# Mutating a minibinder against an FGGY carbohydrate kinase domain

The target was a protein from the Terrabacteria group containing the C-terminal domain of an FGGY carbohydrate kinase. Its site combined a largely hydrophobic helical face with a neighbouring strand and nearby arginines. The binder was an 81-residue miniprotein with an acidic N-terminal loop, a short strand and three helices. All structures and outcomes described here are a structural model's predictions, plausible but unverified by experiment.

Target sequence: MPRQIQQYCQQTGQAIPRTEGEIFRCIAESLALRYRFVLEHIEDLVLKRFSGLHIVGGGSQNTLLCQYTANALGRAVWAGPVEATAIGNLLVQYISLGYLENLQQARYLVRQSFPIHTYQPYQVSQWDDAYTRFLQVIQA

Starting binder sequence: GDDDDDDDDFELPAFDDPDEAEEMIEAVKEQIKNNPNLSSKQKQEKKILMAKGAMSLMIASGEDAFDLVLEMLDEFKELLS

In silico complex, binder last:
Amino acid sequence: MPRQIQQYCQQTGQAIPRTEGEIFRCIAESLALRYRFVLEHIEDLVLKRFSGLHIVGGGSQNTLLCQYTANALGRAVWAGPVEATAIGNLLVQYISLGYLENLQQARYLVRQSFPIHTYQPYQVSQWDDAYTRFLQVIQA
Amino acid sequence: GDDDDDDDDFELPAFDDPDEAEEMIEAVKEQIKNNPNLSSKQKQEKKILMAKGAMSLMIASGEDAFDLVLEMLDEFKELLS
Repeated sequence: MPRQIQQYCQQTGQAIPRTEGEIFRCIAESLALRYRFVLEHIEDLVLKRFSGLHIVGGGSQNTLLCQYTANALGRAVWAGPVEATAIGNLLVQYISLGYLENLQQARYLVRQSFPIHTYQPYQVSQWDDAYTRFLQVIQA
Repeated sequence: GDDDDDDDDFELPAFDDPDEAEEMIEAVKEQIKNNPNLSSKQKQEKKILMAKGAMSLMIASGEDAFDLVLEMLDEFKELLS
């Protein structure tokens, strides 16, 4: 883990982290940039641009990652609920039974029933620069 | 275009376990295999569902799943082309 993080930081022109807090932030930055890459790839696949990303389950508890993801995307991130297992099981059941058009009702019920935290993007131009460097790394 | 209410955000299904995300992806693949005459709207819906599964898998599995998820997205493109 630390060696992979140090290699990423060198390749992206970042300082090599020395503390646990610095390592944690580098991991969160790397993940946020990868989430952006995957989401933009998805948008090209489906020919559609989404206004934001809704993260649920255990990932919604990582507040730094949620904030960094919003920054990397330049878009809102909605985080919650943490009690994701029941929602995920319901979605699997809906897909298995062919009830695709009920997804909006599930989404509405989630937003009415559970706390959801909104992360607004900031420092977007700095994060766009980081994304450019990230792209050079994964294309090398 | 079509004014279904799924255009505003990319809401992920909530999986704590990578196996649940994989189950969703496989269920959608089976729906495609069992329905060879999908409409363009149905293909779009399946693309979005599989993409949500792949993104959820990456969030549940972390950085290690990045290359796998990219390979899955390329596969989905070919499957529904």

Each candidate carried mutations made in the incumbent, the best binder so far, and was compared with it.

## The third helix and the N-terminal segment

The first candidate was Asp6Phe + Phe66Gln. Binder Asp6 had only grazed target Arg107, while Phe66, in the third helix, lay against target Arg34, Phe37 and Val38. Should the pair be adopted, the model predicted, the target would be held more weakly. Gln66 hydrogen-bonded to Arg34 and kept Phe37 but lost Val38, and Phe6 merely brushed target Lys48. A polar amide was probably a poor substitute for a ring on this hydrophobic patch.

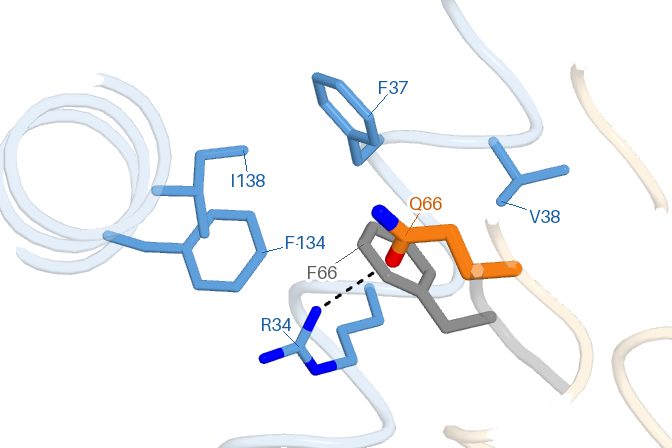
Phe66Gln beside target Arg34, Phe37 and Val38, with the old side chain gray, the new one orange and target residues blue. Throughout, dashed lines are the polar contacts of just the one model drawn; only those that persist from model to model count as bonds in the text.

Asp5Glu + Phe66Leu + Leu70Phe altered the same ring, along with Leu70, which rested on target Phe37, and Asp5, which had no steady partner. It yielded a binder predicted to grip much less firmly. Leu66 retained only target Arg34, while Phe70 added target His41 and Glu5 met target Gln104. Moving the ring a turn along the helix apparently did not replace its coverage of Val38.

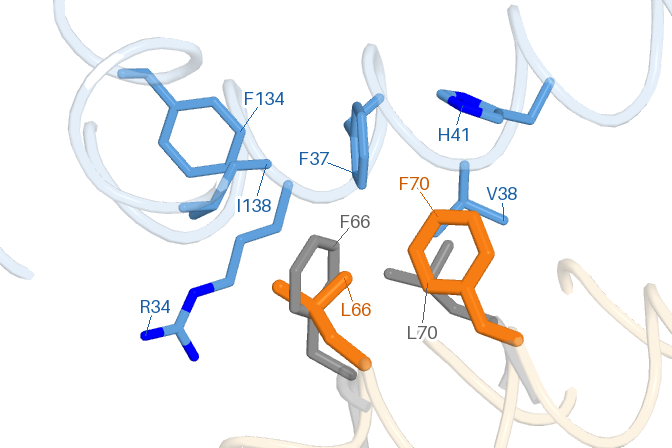
Phe66Leu and Leu70Phe near target Arg34, Phe37, Val38 and His41.

In Glu11Asp + Asp74Lys, the original glutamate had touched target His54 and formed a salt bridge with target Arg107; Asp74 had no lasting contact. The modelled complex was likely no different in strength from the incumbent's. Asp11 lost His54 but kept the salt bridge, suggesting that charge mattered more than reach, and Lys74 found no partner.

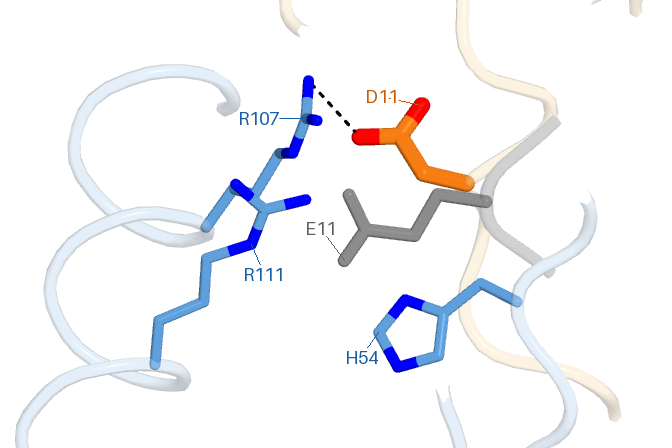
Glu11Asp with target His54, Arg107 and Arg111.

## The strand and its flanking residues

Asp4Glu + Ala14Leu + Leu73Tyr changed a free loop residue, a strand alanine fitted against target Val56, Ala84 and Ile87, and a helical leucine on target Ile42. Placed in the incumbent, it shifted predicted binding very unfavorably. Leu14 only skimmed the target strand and lost the alanine's backbone hydrogen bond to target Gly88, while Tyr73 lay on target His41 and Leu45 instead of Ile42. Either larger side chain may have been too bulky for its original seat.

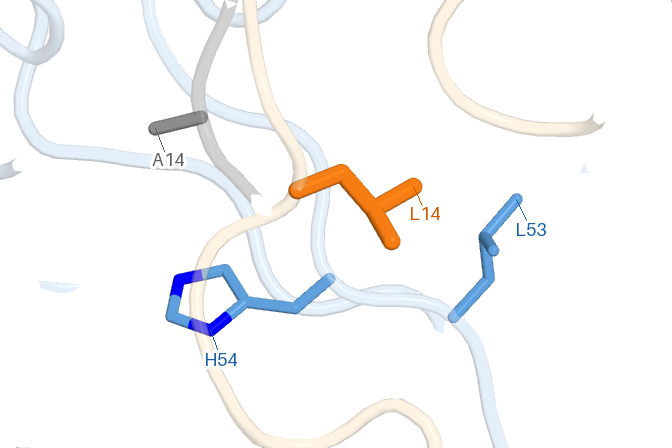
Ala14Leu near target Leu53 and His54, with the old binder laid onto the new pose.

Phe10Tyr + Met55Leu came next. Phe10 had nestled among target Leu39, Ile42, Phe50 and Leu53, its backbone paired with Gly52 and His54, and Met55 had covered target Tyr35, Val38 and Ile42. The variant was expected to bind far less tightly. Tyr10 left the pocket, making only a backbone hydrogen bond to target Ser51, and Leu55 touched Val38 and Leu53. The hydroxyl may have been costly to bury, though the shorter residue at 55 could equally have been responsible.

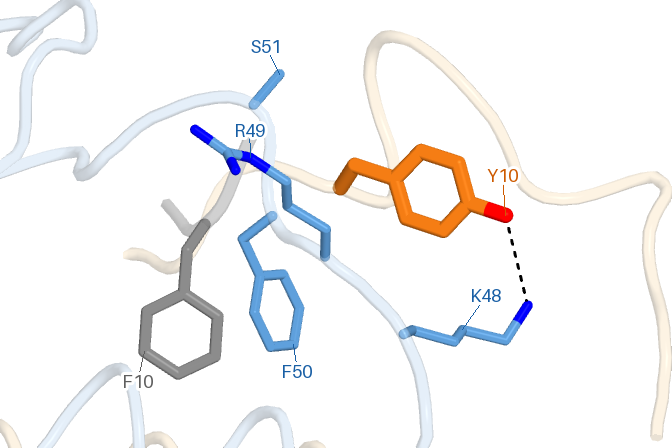
Phe10Tyr near target Lys48, Phe50 and Ser51, with the old binder laid onto the new pose.

Ala14Lys + Gln31Thr returned to the snugly fitted alanine and also replaced a first-helix glutamine bonded to the backbone of target Ile95. Were these adopted, the target was predicted to be held much more weakly. Lys14 touched only target Gly88, Thr31 made no steady contact, and binder Phe15 and Asp16 also lost contacts. As with leucine, a long side chain at 14 seemed to displace the strand.

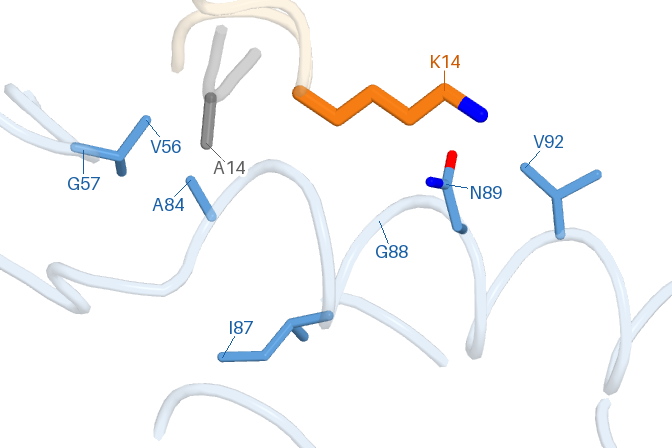
Ala14Lys among target Val56, Ala84, Ile87 and Gly88.

Phe10Ile + Leu49Phe + Phe66Leu exchanged three hydrophobic residues: Phe10 in its pocket, Leu49 on target Ile95 and Leu100, and Phe66 on the helical face. The resulting binder was computed to grip far less firmly. The model could not place it reliably, so no contacts could be interpreted, although preserving hydrophobic character alone had evidently been insufficient.

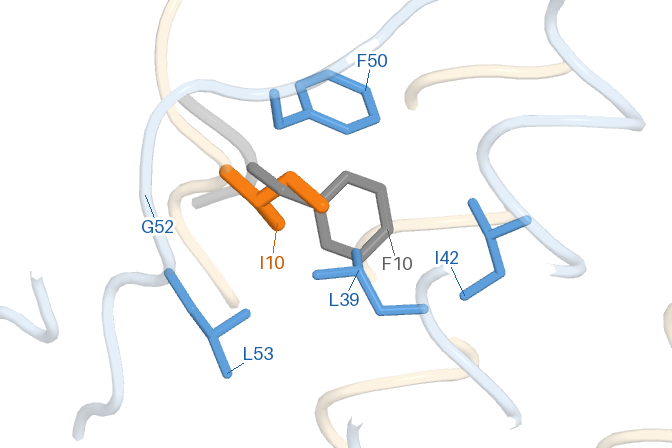
Phe10Ile with target Leu39, Ile42, Phe50 and Leu53.

Asp7Leu + Leu49Val + Lys52Arg shortened that same leucine and changed two residues that had only brushed the target, Asp7 at Lys48 and Lys52 at Leu103. The predicted complex was about as tight as the incumbent's. Leu7 grazed target Phe50, and neither Val49 nor Arg52 made steady contact. The packing of Leu49 therefore appeared dispensable.

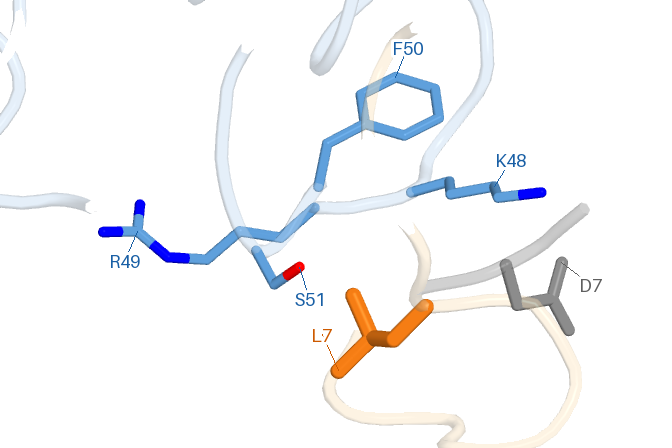
Asp7Leu near target Lys48, Arg49, Phe50 and Ser51.

Glu11Tyr + Met24Ala + Gln31Trp replaced the acid paired with target Arg107, a methionine on target Leu91 and Ile95, and the glutamine bonded to Ile95. Predicted binding shifted unfavorably. Tyr11 scarcely reached target His54, Ala24 and Trp31 had no steady partners, and binder Phe10 lost its backbone pairing. Since aspartate had been tolerated at 11, the missing charge was a plausible cause, though not an isolated one.

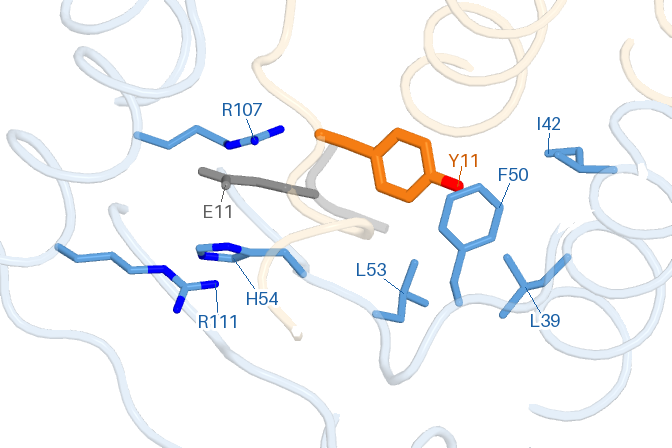
Glu11Tyr with target His54, Arg107 and Arg111.

## The helical bundle and the acidic loop

In Ala27Ile + Lys47His + Leu49Arg, Ala27 had lightly touched target Ile95 and Ser96, Lys47 had skimmed target Leu45 and Val46, and Leu49 had lain on target Ile95 and Leu100. This variant was expected to bind much less tightly. None of the new residues held a contact, and the whole binder shifted. Because valine had lost the same packing at 49 harmlessly, the fault may have lain in putting a charge beside hydrophobic residues, or in the other mutations.

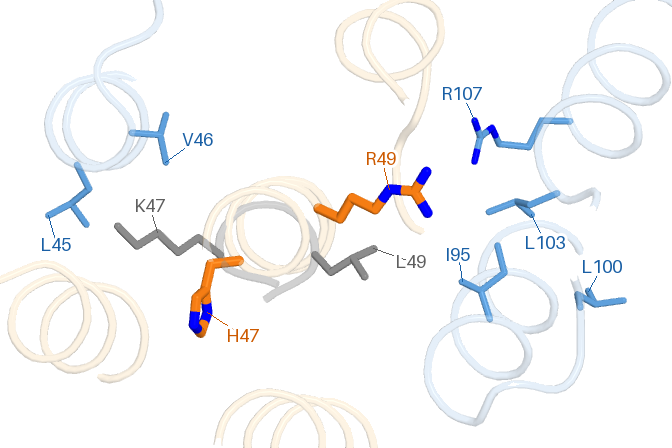
Leu49Arg and Lys47His near target Leu45, Val46, Ile95 and Leu100.

Gln44Arg + Glu45Asp + Glu63Lys involved a glutamine that bonded to the backbone of target Val46, an unengaged glutamate, and the salt-bridge partner of target Arg34. Should the set be adopted, the modelled hold on the target would be far weaker. Arg44 lost the hydrogen bond, and Lys63 placed a positive charge beside Arg34. Turning attraction into repulsion probably contributed.

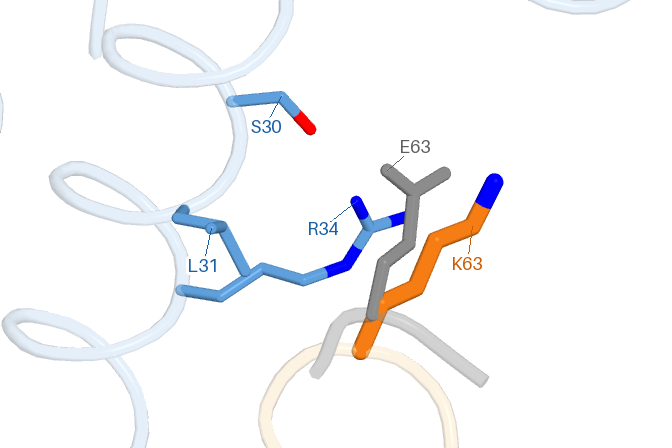
Glu63Lys with target Ser30, Leu31 and Arg34.

Asp4Ile + Leu49Phe + Leu73Gln changed the free Asp4 and the leucines resting on target Ile95 and Leu100 (Leu49) and Ile42 (Leu73). It gave a binder with a much poorer predicted grip and no dependable pose. A polar residue facing Ile42 was one suspect, but Leu49Phe had also been present in the earlier candidate that could not be placed.

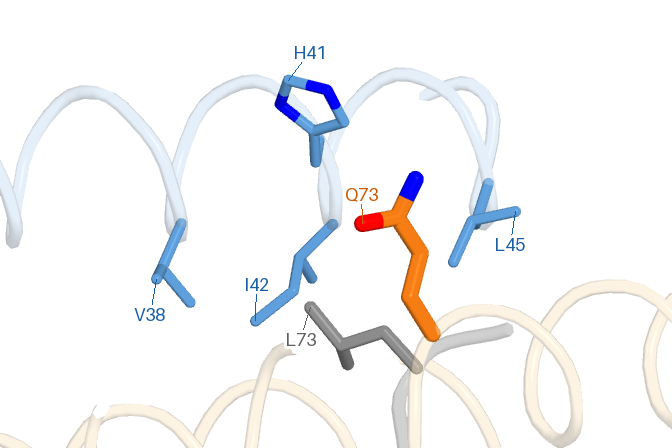
Leu73Gln with target Val38, His41, Ile42 and Leu45.

Asp6Ala + Met58Leu altered the aspartate that grazed target Arg107 and a second-helix methionine spanning target Arg34, Tyr35 and Val38. The complex was predicted to be tighter, and this candidate became the incumbent. The backbone of Ala6 hydrogen-bonded to target Lys48, while Leu58 kept Tyr35 and Val38 but released Arg34. The new bond or leucine's more compact, less flexible side chain might have helped, despite some packing lost elsewhere.

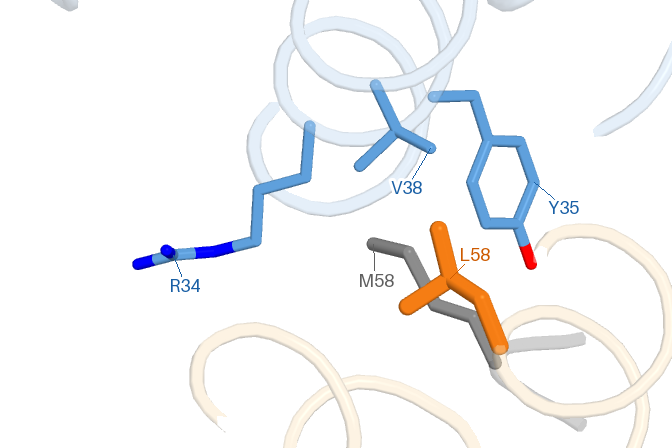
Met58Leu with target Arg34, Tyr35 and Val38.

Asp9Glu + Phe66Asp lengthened an acid that touched target Trp78 and paired with target Arg111, and replaced the ring on target Arg34, Phe37 and Val38. In the new incumbent, it moved predicted binding sharply for the worse, leaving no trustworthy pose. A carboxylate against the hydrophobic patch seemed the likelier cause, as every candidate lacking Phe66 had fared poorly.

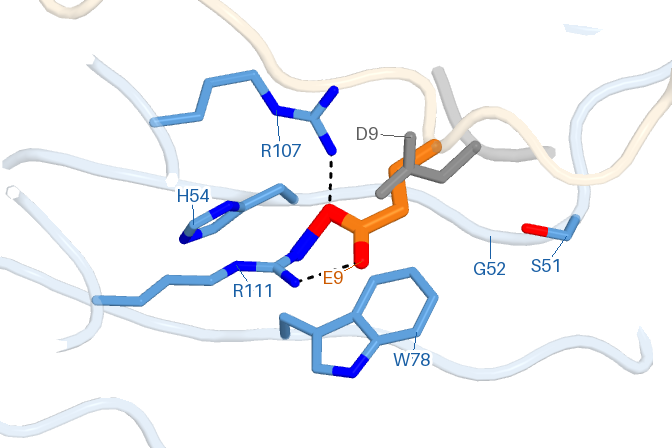
Asp9Glu near target Trp78, Arg107 and Arg111.

Gly1Asp + Ala6Asp + Leu58Met changed the free N-terminus and reversed both adopted mutations, at the alanine bonded to target Lys48 and the leucine on target Tyr35 and Val38. The variant was expected to bind less tightly. Asp1 and Asp6 had no steady contacts, and Met58 regained target Arg34. This supported the earlier gain without showing which of the two mutations had produced it.

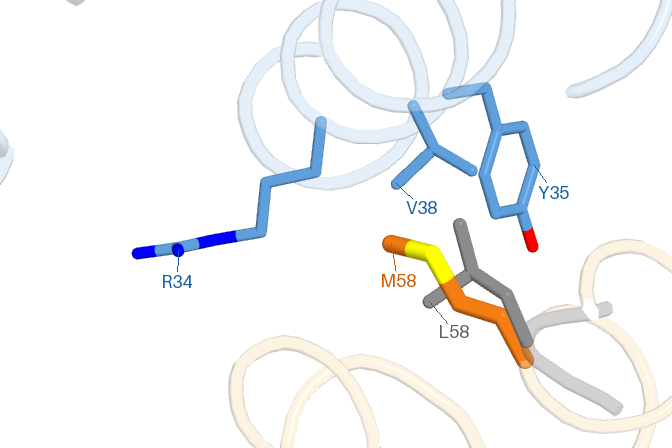
Leu58Met with target Arg34, Tyr35 and Val38.

## The second helix and the strand pairing

In Asp17Asn + Lys47Arg, Asp17 had been unengaged, whereas Lys47 in this incumbent lay on target Leu45 and Val46 and bonded to the Leu45 backbone. With the pair adopted, the target would be held about equally tightly, according to the model. Asn17 stayed free and Arg47 only brushed those residues, so the lysine's hydrogen bond seemed to contribute little.

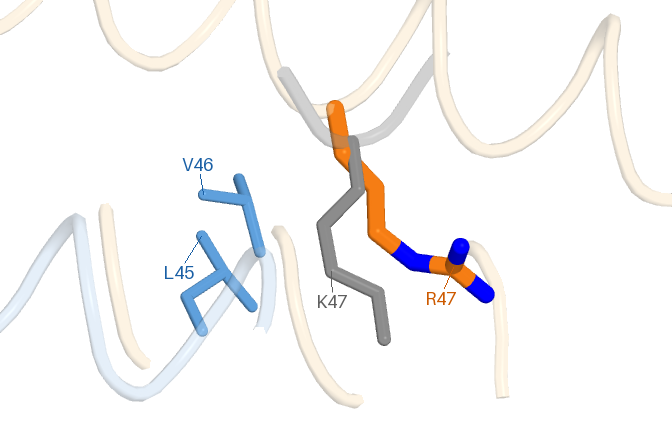
Lys47Arg beside target Leu45 and Val46.

Phe10Glu + Glu20Gly + Lys47Arg combined the same lysine exchange with changes to the pocket-filling phenylalanine and to a first-helix glutamate without target contacts. It yielded a binder predicted to grip more firmly, which became the incumbent. Arg47 rested on target Leu45 and Gly20 made no contact, but the binder's strand slid by two residues. Glu10 formed a salt bridge with target Arg107 and a backbone bond to Ser51. Binder Leu12 took over Phe10's contacts with target Phe50 and Leu53 and its backbone pairing, while Glu11 replaced Asp9 at target Trp78 and Arg111.

Glutamate thus seemed to suit a new strand register in which position 10 faced a positive charge, something neither tyrosine nor isoleucine could have matched. A contribution from Glu20Gly could not be excluded.

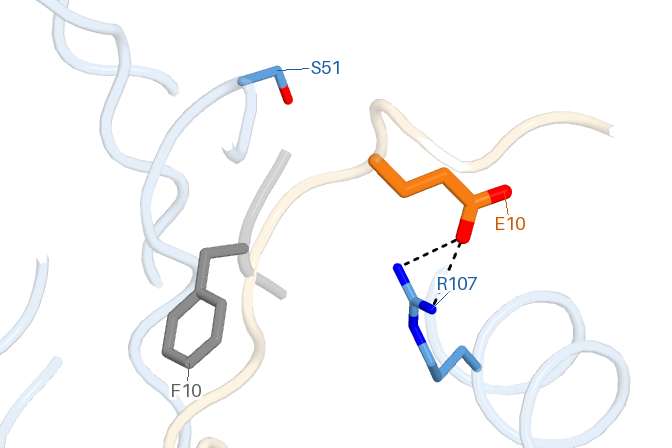
Phe10Glu with target Ser51 and Arg107, the old binder laid onto the new pose.

Asp8Ser + Arg47Lys changed an aspartate that no longer held the target and the arginine on target Leu45. The computed complex was likely no tighter or looser than the incumbent's. Ser8 remained free and Lys47 lay on target Val46. The two basic residues again appeared interchangeable, making Lys47Arg an unlikely source of the preceding gain.

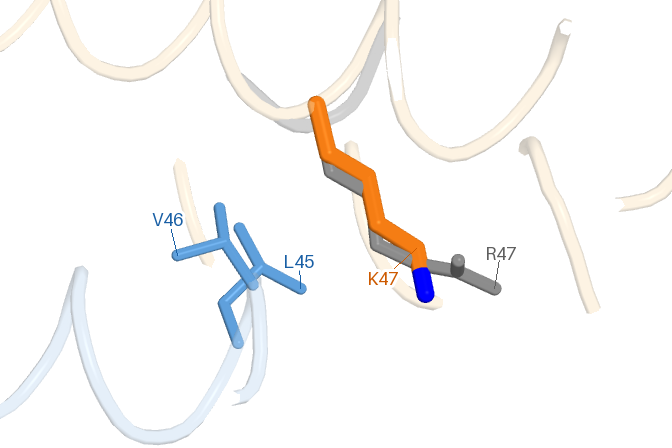
Arg47Lys beside target Leu45 and Val46.

In Asp16Tyr + Lys52Ile + Leu58Phe, Asp16 had paired with the backbone of target Val56 and lain along Gly57 to Gly59, hydrogen-bonding to the last. Lys52 had sat near the like-charged target Arg107, and Leu58 on target Tyr35 and Val38. Together the mutations shifted predicted binding very unfavorably. Tyr16 merely touched Val56, Ile52 had no steady contact, and Phe58 added target Arg34. Losing a small acid suited to the glycine loop's exposed backbone probably outweighed any relief of repulsion, although the bulk of Phe58 may also have mattered.

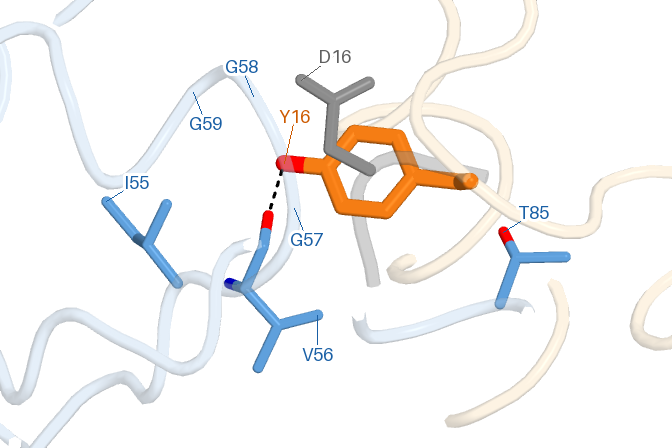
Asp16Tyr with target Val56, Gly57, Gly58 and Gly59.

## The resulting interface

The best design overall carried Asp6Ala + Phe10Glu + Glu20Gly + Lys47Arg + Met58Leu. It was predicted to bind better than the starting design, with a confidently modelled interface.

Final binder sequence: GDDDDADDDEELPAFDDPDGAEEMIEAVKEQIKNNPNLSSKQKQEKRILMAKGAMSLLIASGEDAFDLVLEMLDEFKELLS

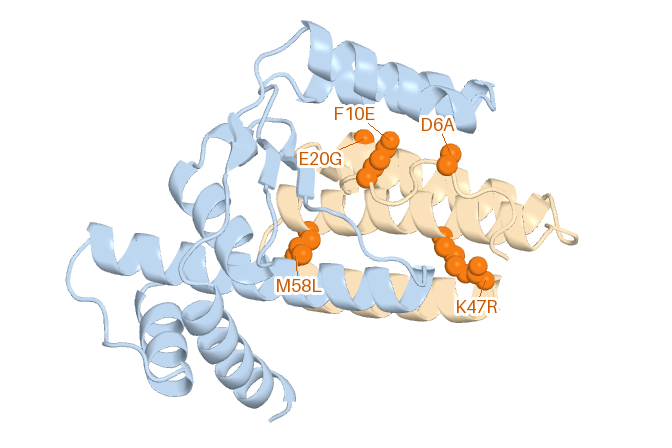
The final complex, with the target pale blue, the binder pale orange and side chains that differ from the start shown as orange spheres.

The predictions favored a binder that paired with the target's strand while covering its helical face. Along the strand, they favored acids at binder positions 10 and 11 for target Arg107 and Arg111, leucine at 12 against target Phe50 and Leu53, a small residue at 14, and aspartate at 16 beside the glycine loop. On the helical face, they favored hydrophobic side chains at binder positions 55, 58, 66 and 73 over target Tyr35, Phe37, Val38 and Ile42, particularly the ring of Phe66, with Glu63 opposite target Arg34. Position 47 accepted lysine or arginine.

Although the mutations were always tested in combination, the predictions argued against bulk at binder positions 14 and 16, polar replacements at 66 and 73, phenylalanine or arginine at 49, and a positive charge facing target Arg34.